The target is an interleukin from Xenopus tropicalis.

Target sequence: MGQLLKLPYFWIQMIYLLLAYNYTVLQMVTTSEAVRVKAILDNINHIKKIFVEFNHANYEPSSLTLYTAQENDIRDACYNVILHCYFLEMRTVVEELTILKAEDTGELKLLHLLENLNISPTVTQWGDCKRCEEFQEKDLPVFIEAFIEFIQMKYSDGP

Starting binder: MTFGRFEVEAEISDDGETATAYVYDKRTGQWVEAEVDRGDEIEFEFDDDDPENWARVRLRFRPPGRLLVVVYSPDGPIIFRFRKR

In silico complex, binder last:
């Protein structure tokens, strides 16, 4: 009847809340890859729209250029390295937009989504892959289209 | 590089581990030299008697090998970008 101690009941509730939190985080990790990829692509396109609005009025003193993998740089062994490079460059884009706008209009959501895919490469994983700085520099529209194509190519081999 | 009120120059070391920025405020004639390590961020202000002449500078040196120099003023932020070349 009233055999449960108040402290044990409180701790059981706290454990439940912690497990529910961890379960929610796990669900984000185990969310269908296709759903995550679609969310990433939607948010990249959102960034593209914001950039168009700001490019003509706000980019000084030099044009932003971003390290962009060319078609011959993209090999299966280098996909994770290239994804890491794209994440680092998108982080720069989002940070600059946040500075220029003084507020976030959804840009940080993209970094969250990409961080779930981003794995900092080990020395072995780099292998003979190009370092990020060795890719050609492209303006943001070209970079964005290349990134979209890379995501589509990387994840086109669904189950 | 020059944009309006400010003139900014920067160097990234040969080994890519440090960057130095030189920020000149053309309105007050003040300048500051500041060094930042790769992966770090620093921020400083220009000292001036006139409160309307405030300026704040943020140096952000992050992979891949890019130095951002952000200058805040009453006219809003300005971003200067530098790479090792």
């Amino acid at each position: 009847m009233g055999q449960l101690l108040k402290l044990p009941y409180f701790w059981i509730q706290m454990i439940y809340l912690l497990l529910a939190y961890n379960y929610t985080v796990l669900q984000m990790v185990t969310t269908s890859e296709a759903v995550r990829v679609k969310a990433i692509l939607d948010n990249i396109n959102h960034i593209k729209k914001i950039f168009v609005e700001f490019n003509h009025a706000n980019y000084e003193p030099s044009s932003l250029t971003l390290y962009t993998a060319q078609e011959n740089d993209i090999r299966d062994a280098c996909y994770n390295v290239i994804l890491h490079c794209y994440f680092l460059e998108m982080r720069t884009v989002v940070e600059e937009l946040t500075i220029l706008k003084a507020e976030d209009t959804g840009e940080l959501k993209l970094l969250h989504l990409l961080e779930n895919l981003n794995i900092s490469p080990t020395v072995t994983q780099w292998g003979d892959c190009k370092r990020c700085e060795e890719f050609q520099e492209k303006d943001l529209p070209v970079f964005i289209e290349a990134f979209i194509e890379f995501i589509q190519m990387k994840y086109s081999d669904g189950p | 590089m020059t944009f309006g009120r400010f003139e900014v120059e920067a160097e990234i070391s040969d080994d890519g581990e440090t960057a130095t920025a030189y920020v000149y405020d053309k309105r007050t004639g003040q300048w500051v030299e500041a060094e930042v390590d790769r992966g770090d961020e620093i921020e400083f202000e220009f000292d001036d008697d006139d409160p309307e002449n405030w300026a704040r500078v943020r140096l952000r040196f992050r992979p891949p090998g890019r130095l951002l120099v952000v200058v805040y003023s009453p006219d809003g932020p300005i971003i200067f970008r530098f790479r090792k070349r």

All structures here were modeled rather than measured, so every effect on binding is a prediction.

Given M1→Y/P63→L, the model expected weaker binding. The binder's first residue had no stable contact in either form. In a binder loop, L63 settled against the target's L88, which proline had only grazed, but neighboring P64 lost its hold on that same leucine. The binder's G65 also lost a backbone hydrogen bond to the target's E133, suggesting that the loop had been disturbed.

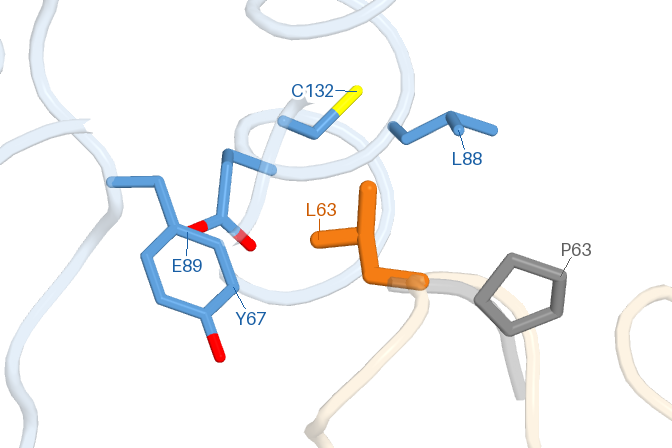
P63→L near the target's Y67, L88, E89 and C132, with the old side chain gray, the new one orange and target residues blue. Only one of the repeated predictions is pictured each time, with dashes for its possible hydrogen bonds; the text counts only contacts that most of the models share.

Edited by P64→A/V70→D, the binder was predicted to bind less strongly. Its P64 had nestled among the target's Y67, L88, E89, C132 and E133, whereas alanine reached only L88. On the binder's seventh strand, V70 had rested against the target's I99, which aspartate hardly met. Either the smaller loop residue or the charge beside a hydrophobic side chain could have been responsible.

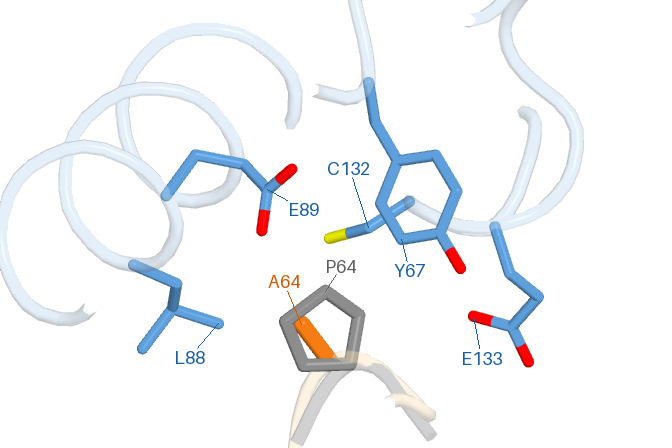
P64→A with the target's Y67, L88, E89, C132 and E133.

There was reason to expect that P63→S/R83→E weakened binding. The binder's P63 had been marginal to the interface, but R83, near the chain's end, had formed a hydrogen bond to the target's T65 and a salt bridge with E137. Glutamate there might repel E137, although the model could not place this mutant reliably enough to tell.

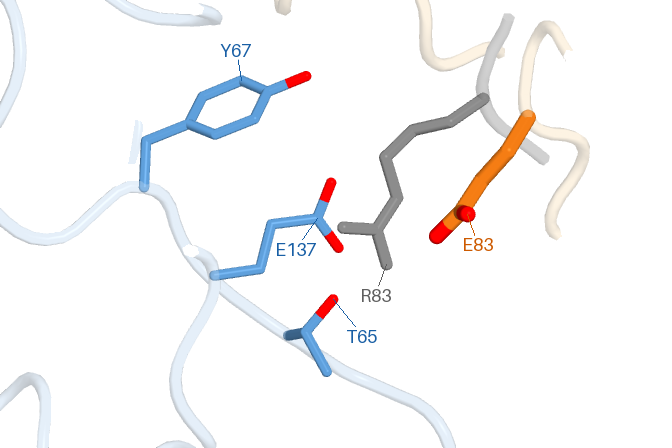
R83→E with the target's T65, Y67 and E137.

Our calculations indicated that R62→G/R83→A disfavored complex formation. On the binder's sixth strand, R62 had paired with the target's E95, despite lying near its positively charged R91; glycine only brushed the target's T92. A83 kept none of arginine's contacts, and the binder shifted. Losing positive charges that faced glutamates was a plausible cause.

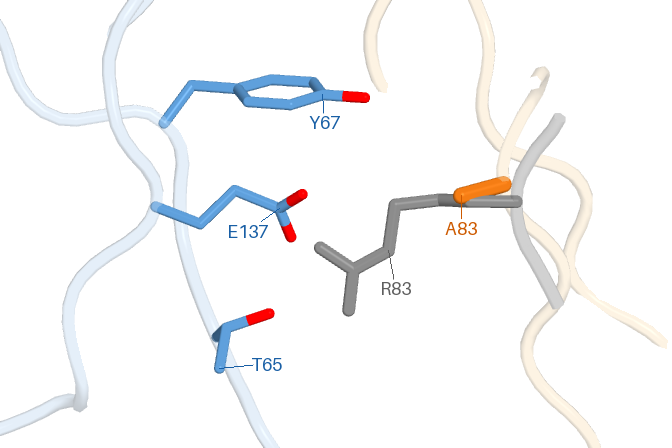
R83→A with the target's T65, Y67 and E137.

With F80→M/R81→V in place, the binder fell far short of the parent sequence in the predictions. Both positions lay on its eighth strand. F80 had no stable contact, while R81 had lain against the target's Y59 and L64 and formed a salt bridge with E96. Valine lacks both that reach and that charge, a likely explanation, though no dependable model of the complex emerged.

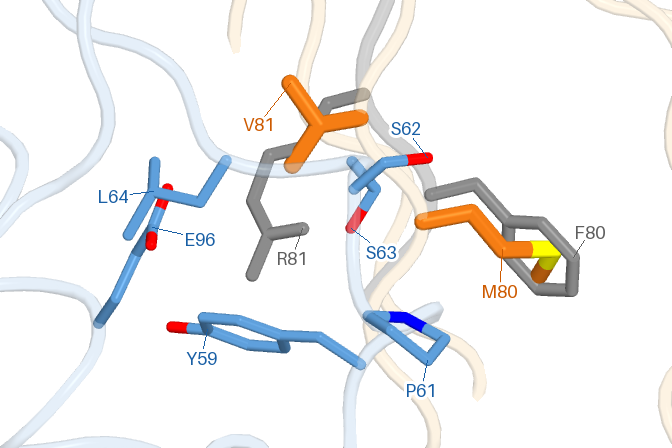
F80→M/R81→V with the target's Y59, P61, L64 and E96.

Given P64→T/R83→K, the model expected improved binding. The binder's T64 touched less of the target than proline had, but stayed against Y67 and L88 and added a backbone hydrogen bond to Y67. K83 gave up the hydrogen bond to the target's T65 while preserving the salt bridge with E137. Elsewhere, the binder's F3 met the target's Y59 and P61. Neither replacement could be credited alone, and the pair became the new parent sequence.

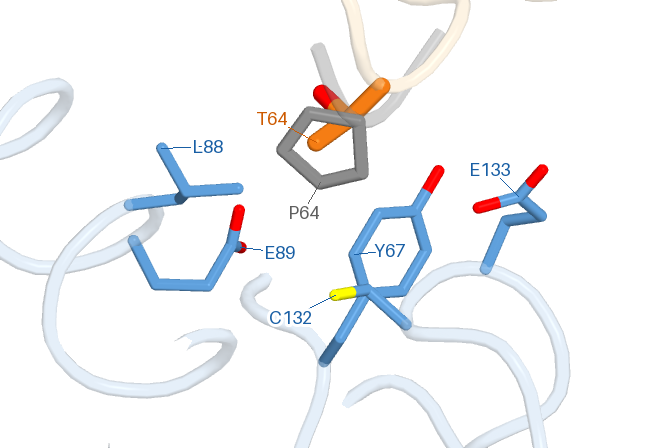
P64→T with the target's Y67, L88, E89, C132 and E133.

Once edited by I79→V/K83→A, the binder was expected to bind much less strongly. On its eighth strand, I79 had pressed against the target's E96, I99 and L100 and shared a backbone hydrogen bond with Y59. Valine, one carbon smaller, only skimmed these residues. Alanine at binder position 83 also removed the salt bridge with E137, so poorer packing and lost charge may both have mattered.

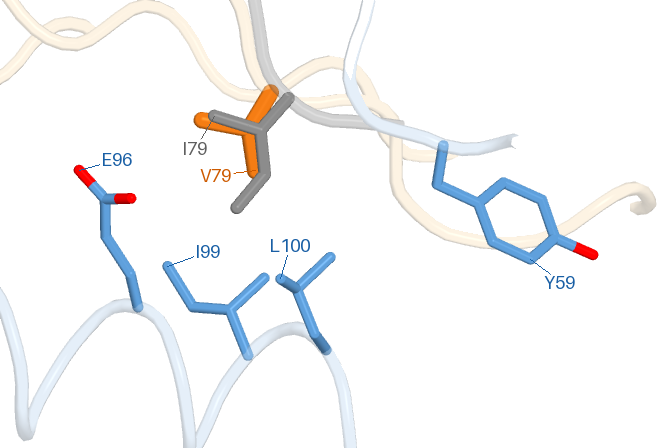
I79→V with the target's Y59, E96, I99 and L100.

The model gave reason to expect that T2→E/L68→R strengthened binding. On the binder's seventh strand, L68 had leaned against the target's E96 without offsetting its charge. Arginine formed salt bridges with E95 and E96 and also lay against I99, although the binder's R62 let go of E95. Position 2 went from no stable contact to grazing the target's P61, making R68 the likelier contributor. Both replacements were carried forward.

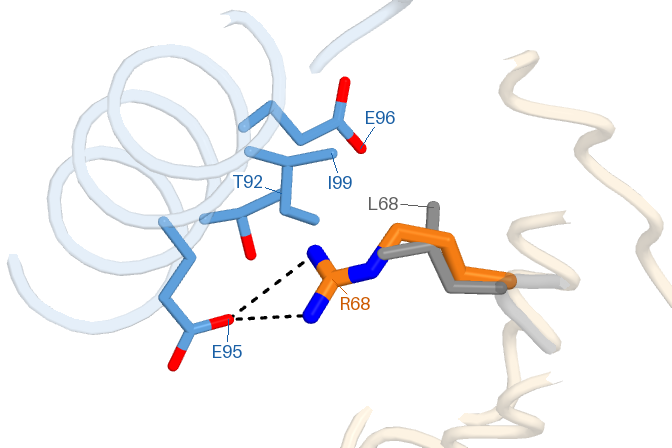
L68→R with the target's T92, E95, E96 and I99.

By our calculations, F3→L/I78→T made the complex less favorable. On the binder's first strand, F3 had rested on the target's loop at N58 and P61, and leucine made no lasting contact there. T78, on the binder's eighth strand, lost isoleucine's faint touch on the same loop. The broad aromatic ring was probably the greater loss.

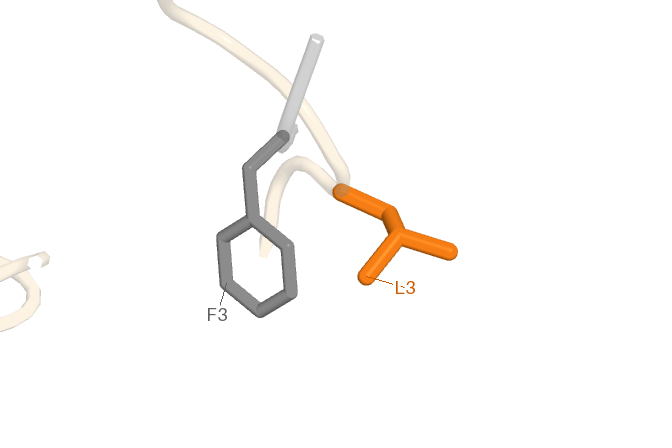
F3→L, with the old binder laid onto the new pose and no target residue close enough to draw.

With R66→L/F80→L in place, the binder was predicted to underperform the parent sequence by a wide margin. R66, on its seventh strand, had formed hydrogen bonds to the target's Y67 and T65 backbone, plus salt bridges with E89 and E137. A leucine side chain can do neither, and this one merely brushed the target's T92. The binder's L80 lost phenylalanine's contact with the target's P61, and the whole binder shifted.

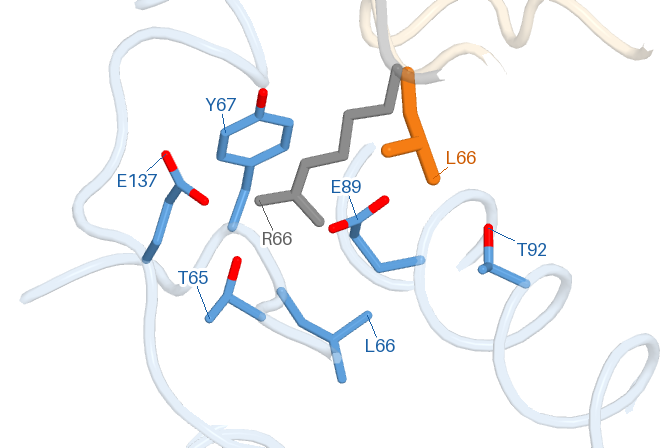
R66→L with the target's T65, Y67, E89, T92 and E137.

For M1→F/R68→F, the model expected greatly diminished binding. The binder's F68 lay against the target's L64, T92 and E96, but could not replace arginine's salt bridges with E95 and E96. F1 lost methionine's contact with the target's P61, and the binder's F3 left that loop too. Together with the earlier leucine, this suggested that hydrophobic bulk at position 68 was a poor substitute for positive charge.

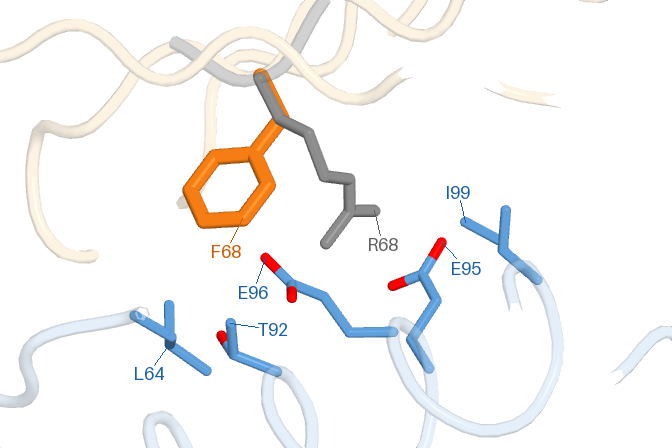
R68→F with the target's L64, T92, E95, E96 and I99.

Edited by F3→V alone, the binder was predicted to hold the target less tightly. Valine still reached the target's P61 but no longer N58. The binder's P77 also lost contact with the target's Y59, as did the backbone hydrogen bond from I79. This isolated a benefit of phenylalanine, which may have steadied the target loop against the binder's eighth strand.

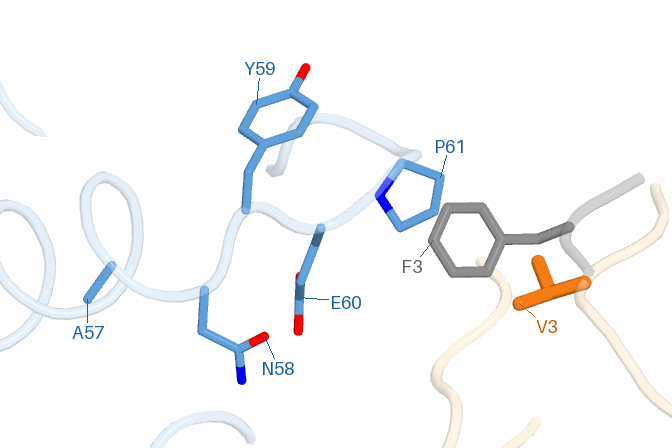
F3→V with the target's N58, Y59, E60 and P61.

There was reason to expect much weaker binding from R81→Y. In the parent sequence, this arginine had formed salt bridges with the target's E60 and E96 and a hydrogen bond to the S62 backbone. Tyrosine kept contact with the target's L64 and hydrogen bonded to E96, but the binder's M1 and F3 came away from the target loop. A neutral ring apparently could not replace a charge linking that loop to the helix.

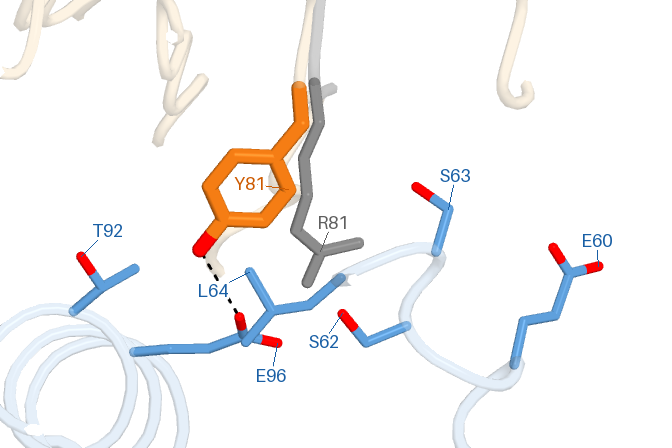
R81→Y with the target's E60, S62, L64 and E96.

Our calculations indicated that F44→H favored complex formation. Neither residue at this position, on the binder's fifth strand, made stable contact with the target. The binder's F3 regained contact with the target's Y59, but the contacts did not explain how the replacement helped. This mutant became the parent sequence.

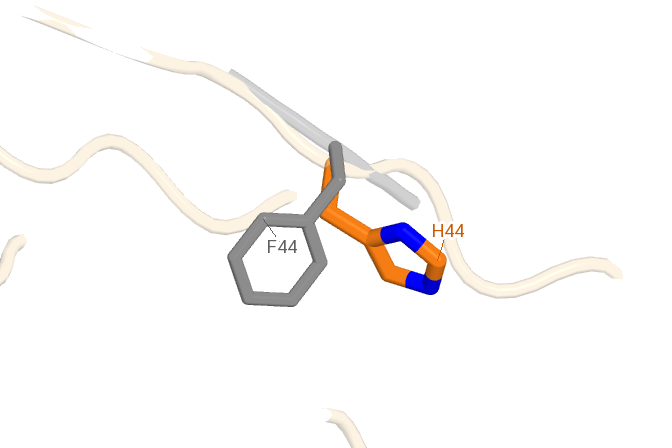
F44→H, with no target residue close enough to draw.

With F3→V/R66→D in place, the binder trailed the parent sequence badly in the predictions. Its F3 had spanned the target's N58 through P61, while valine met only P61. D66 lost arginine's hydrogen bonds to the target's T65 and Y67 and its salt bridge with E137, putting negative charge in an acidic neighborhood. Since F3→V had cost less in the previous parent sequence, aspartate probably added to the loss.

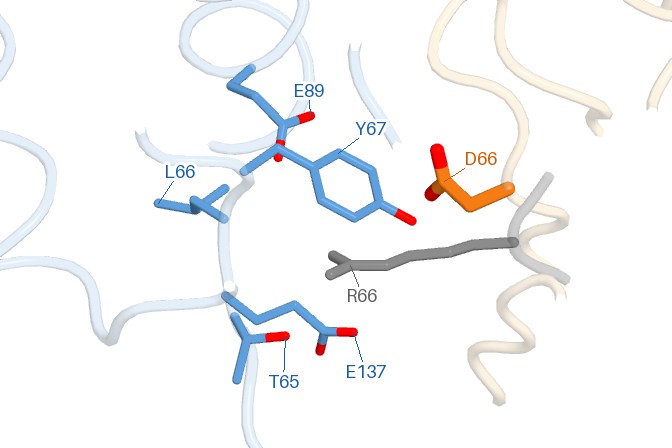
R66→D with the target's T65, Y67, E89 and E137.

Given R62→T/R81→F, the model expected reduced binding. The binder's R62 had by then paired with the target's E89 and hydrogen bonded to T92, which threonine scarcely reached. F81 lay against the target's L64 and T92 and made a backbone hydrogen bond to S63, but the salt bridges with E60 and E96 were gone. These new contacts may have softened the loss, which was smaller than with tyrosine.

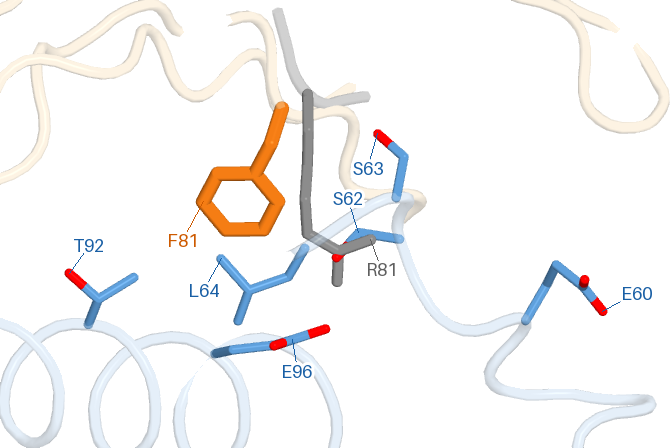
R81→F with the target's E60, S62, S63, L64, T92 and E96.

The best design overall carried T2→E/F44→H/P64→T/L68→R/R83→K. It was predicted to bind far better than the starting binder, with a confidently modeled interface.

Final binder: MEFGRFEVEAEISDDGETATAYVYDKRTGQWVEAEVDRGDEIEHEFDDDDPENWARVRLRFRPTGRLRVVVYSPDGPIIFRFKKR

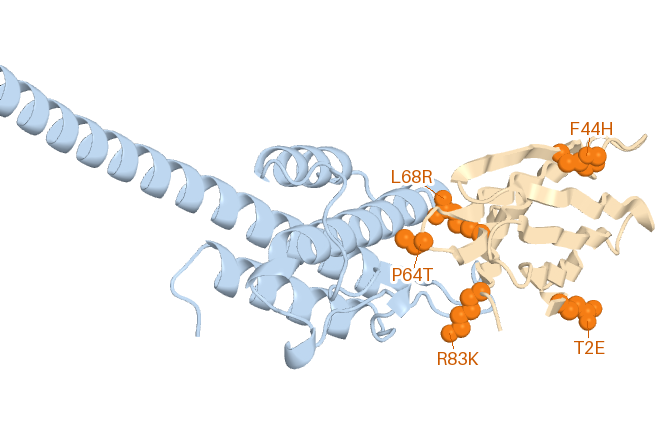
The final complex, with the target pale blue, the binder pale orange and side chains that differ from the start as orange spheres.

The predictions favored a binder that met this target's glutamates with long, positively charged side chains: R62 at E89, R66 and K83 at E137, R68 at E95 and E96, and R81 at E60 and E96, with the untested R38 at E133. The clearest evidence was for R81, where a lone replacement caused a large predicted loss.

Around those charges, the models favored close packing. The binder's aromatic F3 covered the target loop from N58 to P61, helped by M1 and F80, while V70, P77 and I79 met the hydrophobic patch at the target's I99 and L100. Backbone hydrogen bonds joined the binder's T64 to Y67 and its I79 to Y59. Away from the interface, histidine was preferred to phenylalanine at position 44, for reasons that remained unclear.

The predictions argued against neutral or acidic replacements for the positive residues tested, and against smaller side chains at binder positions 3 and 79, although most of those changes were tried only in pairs.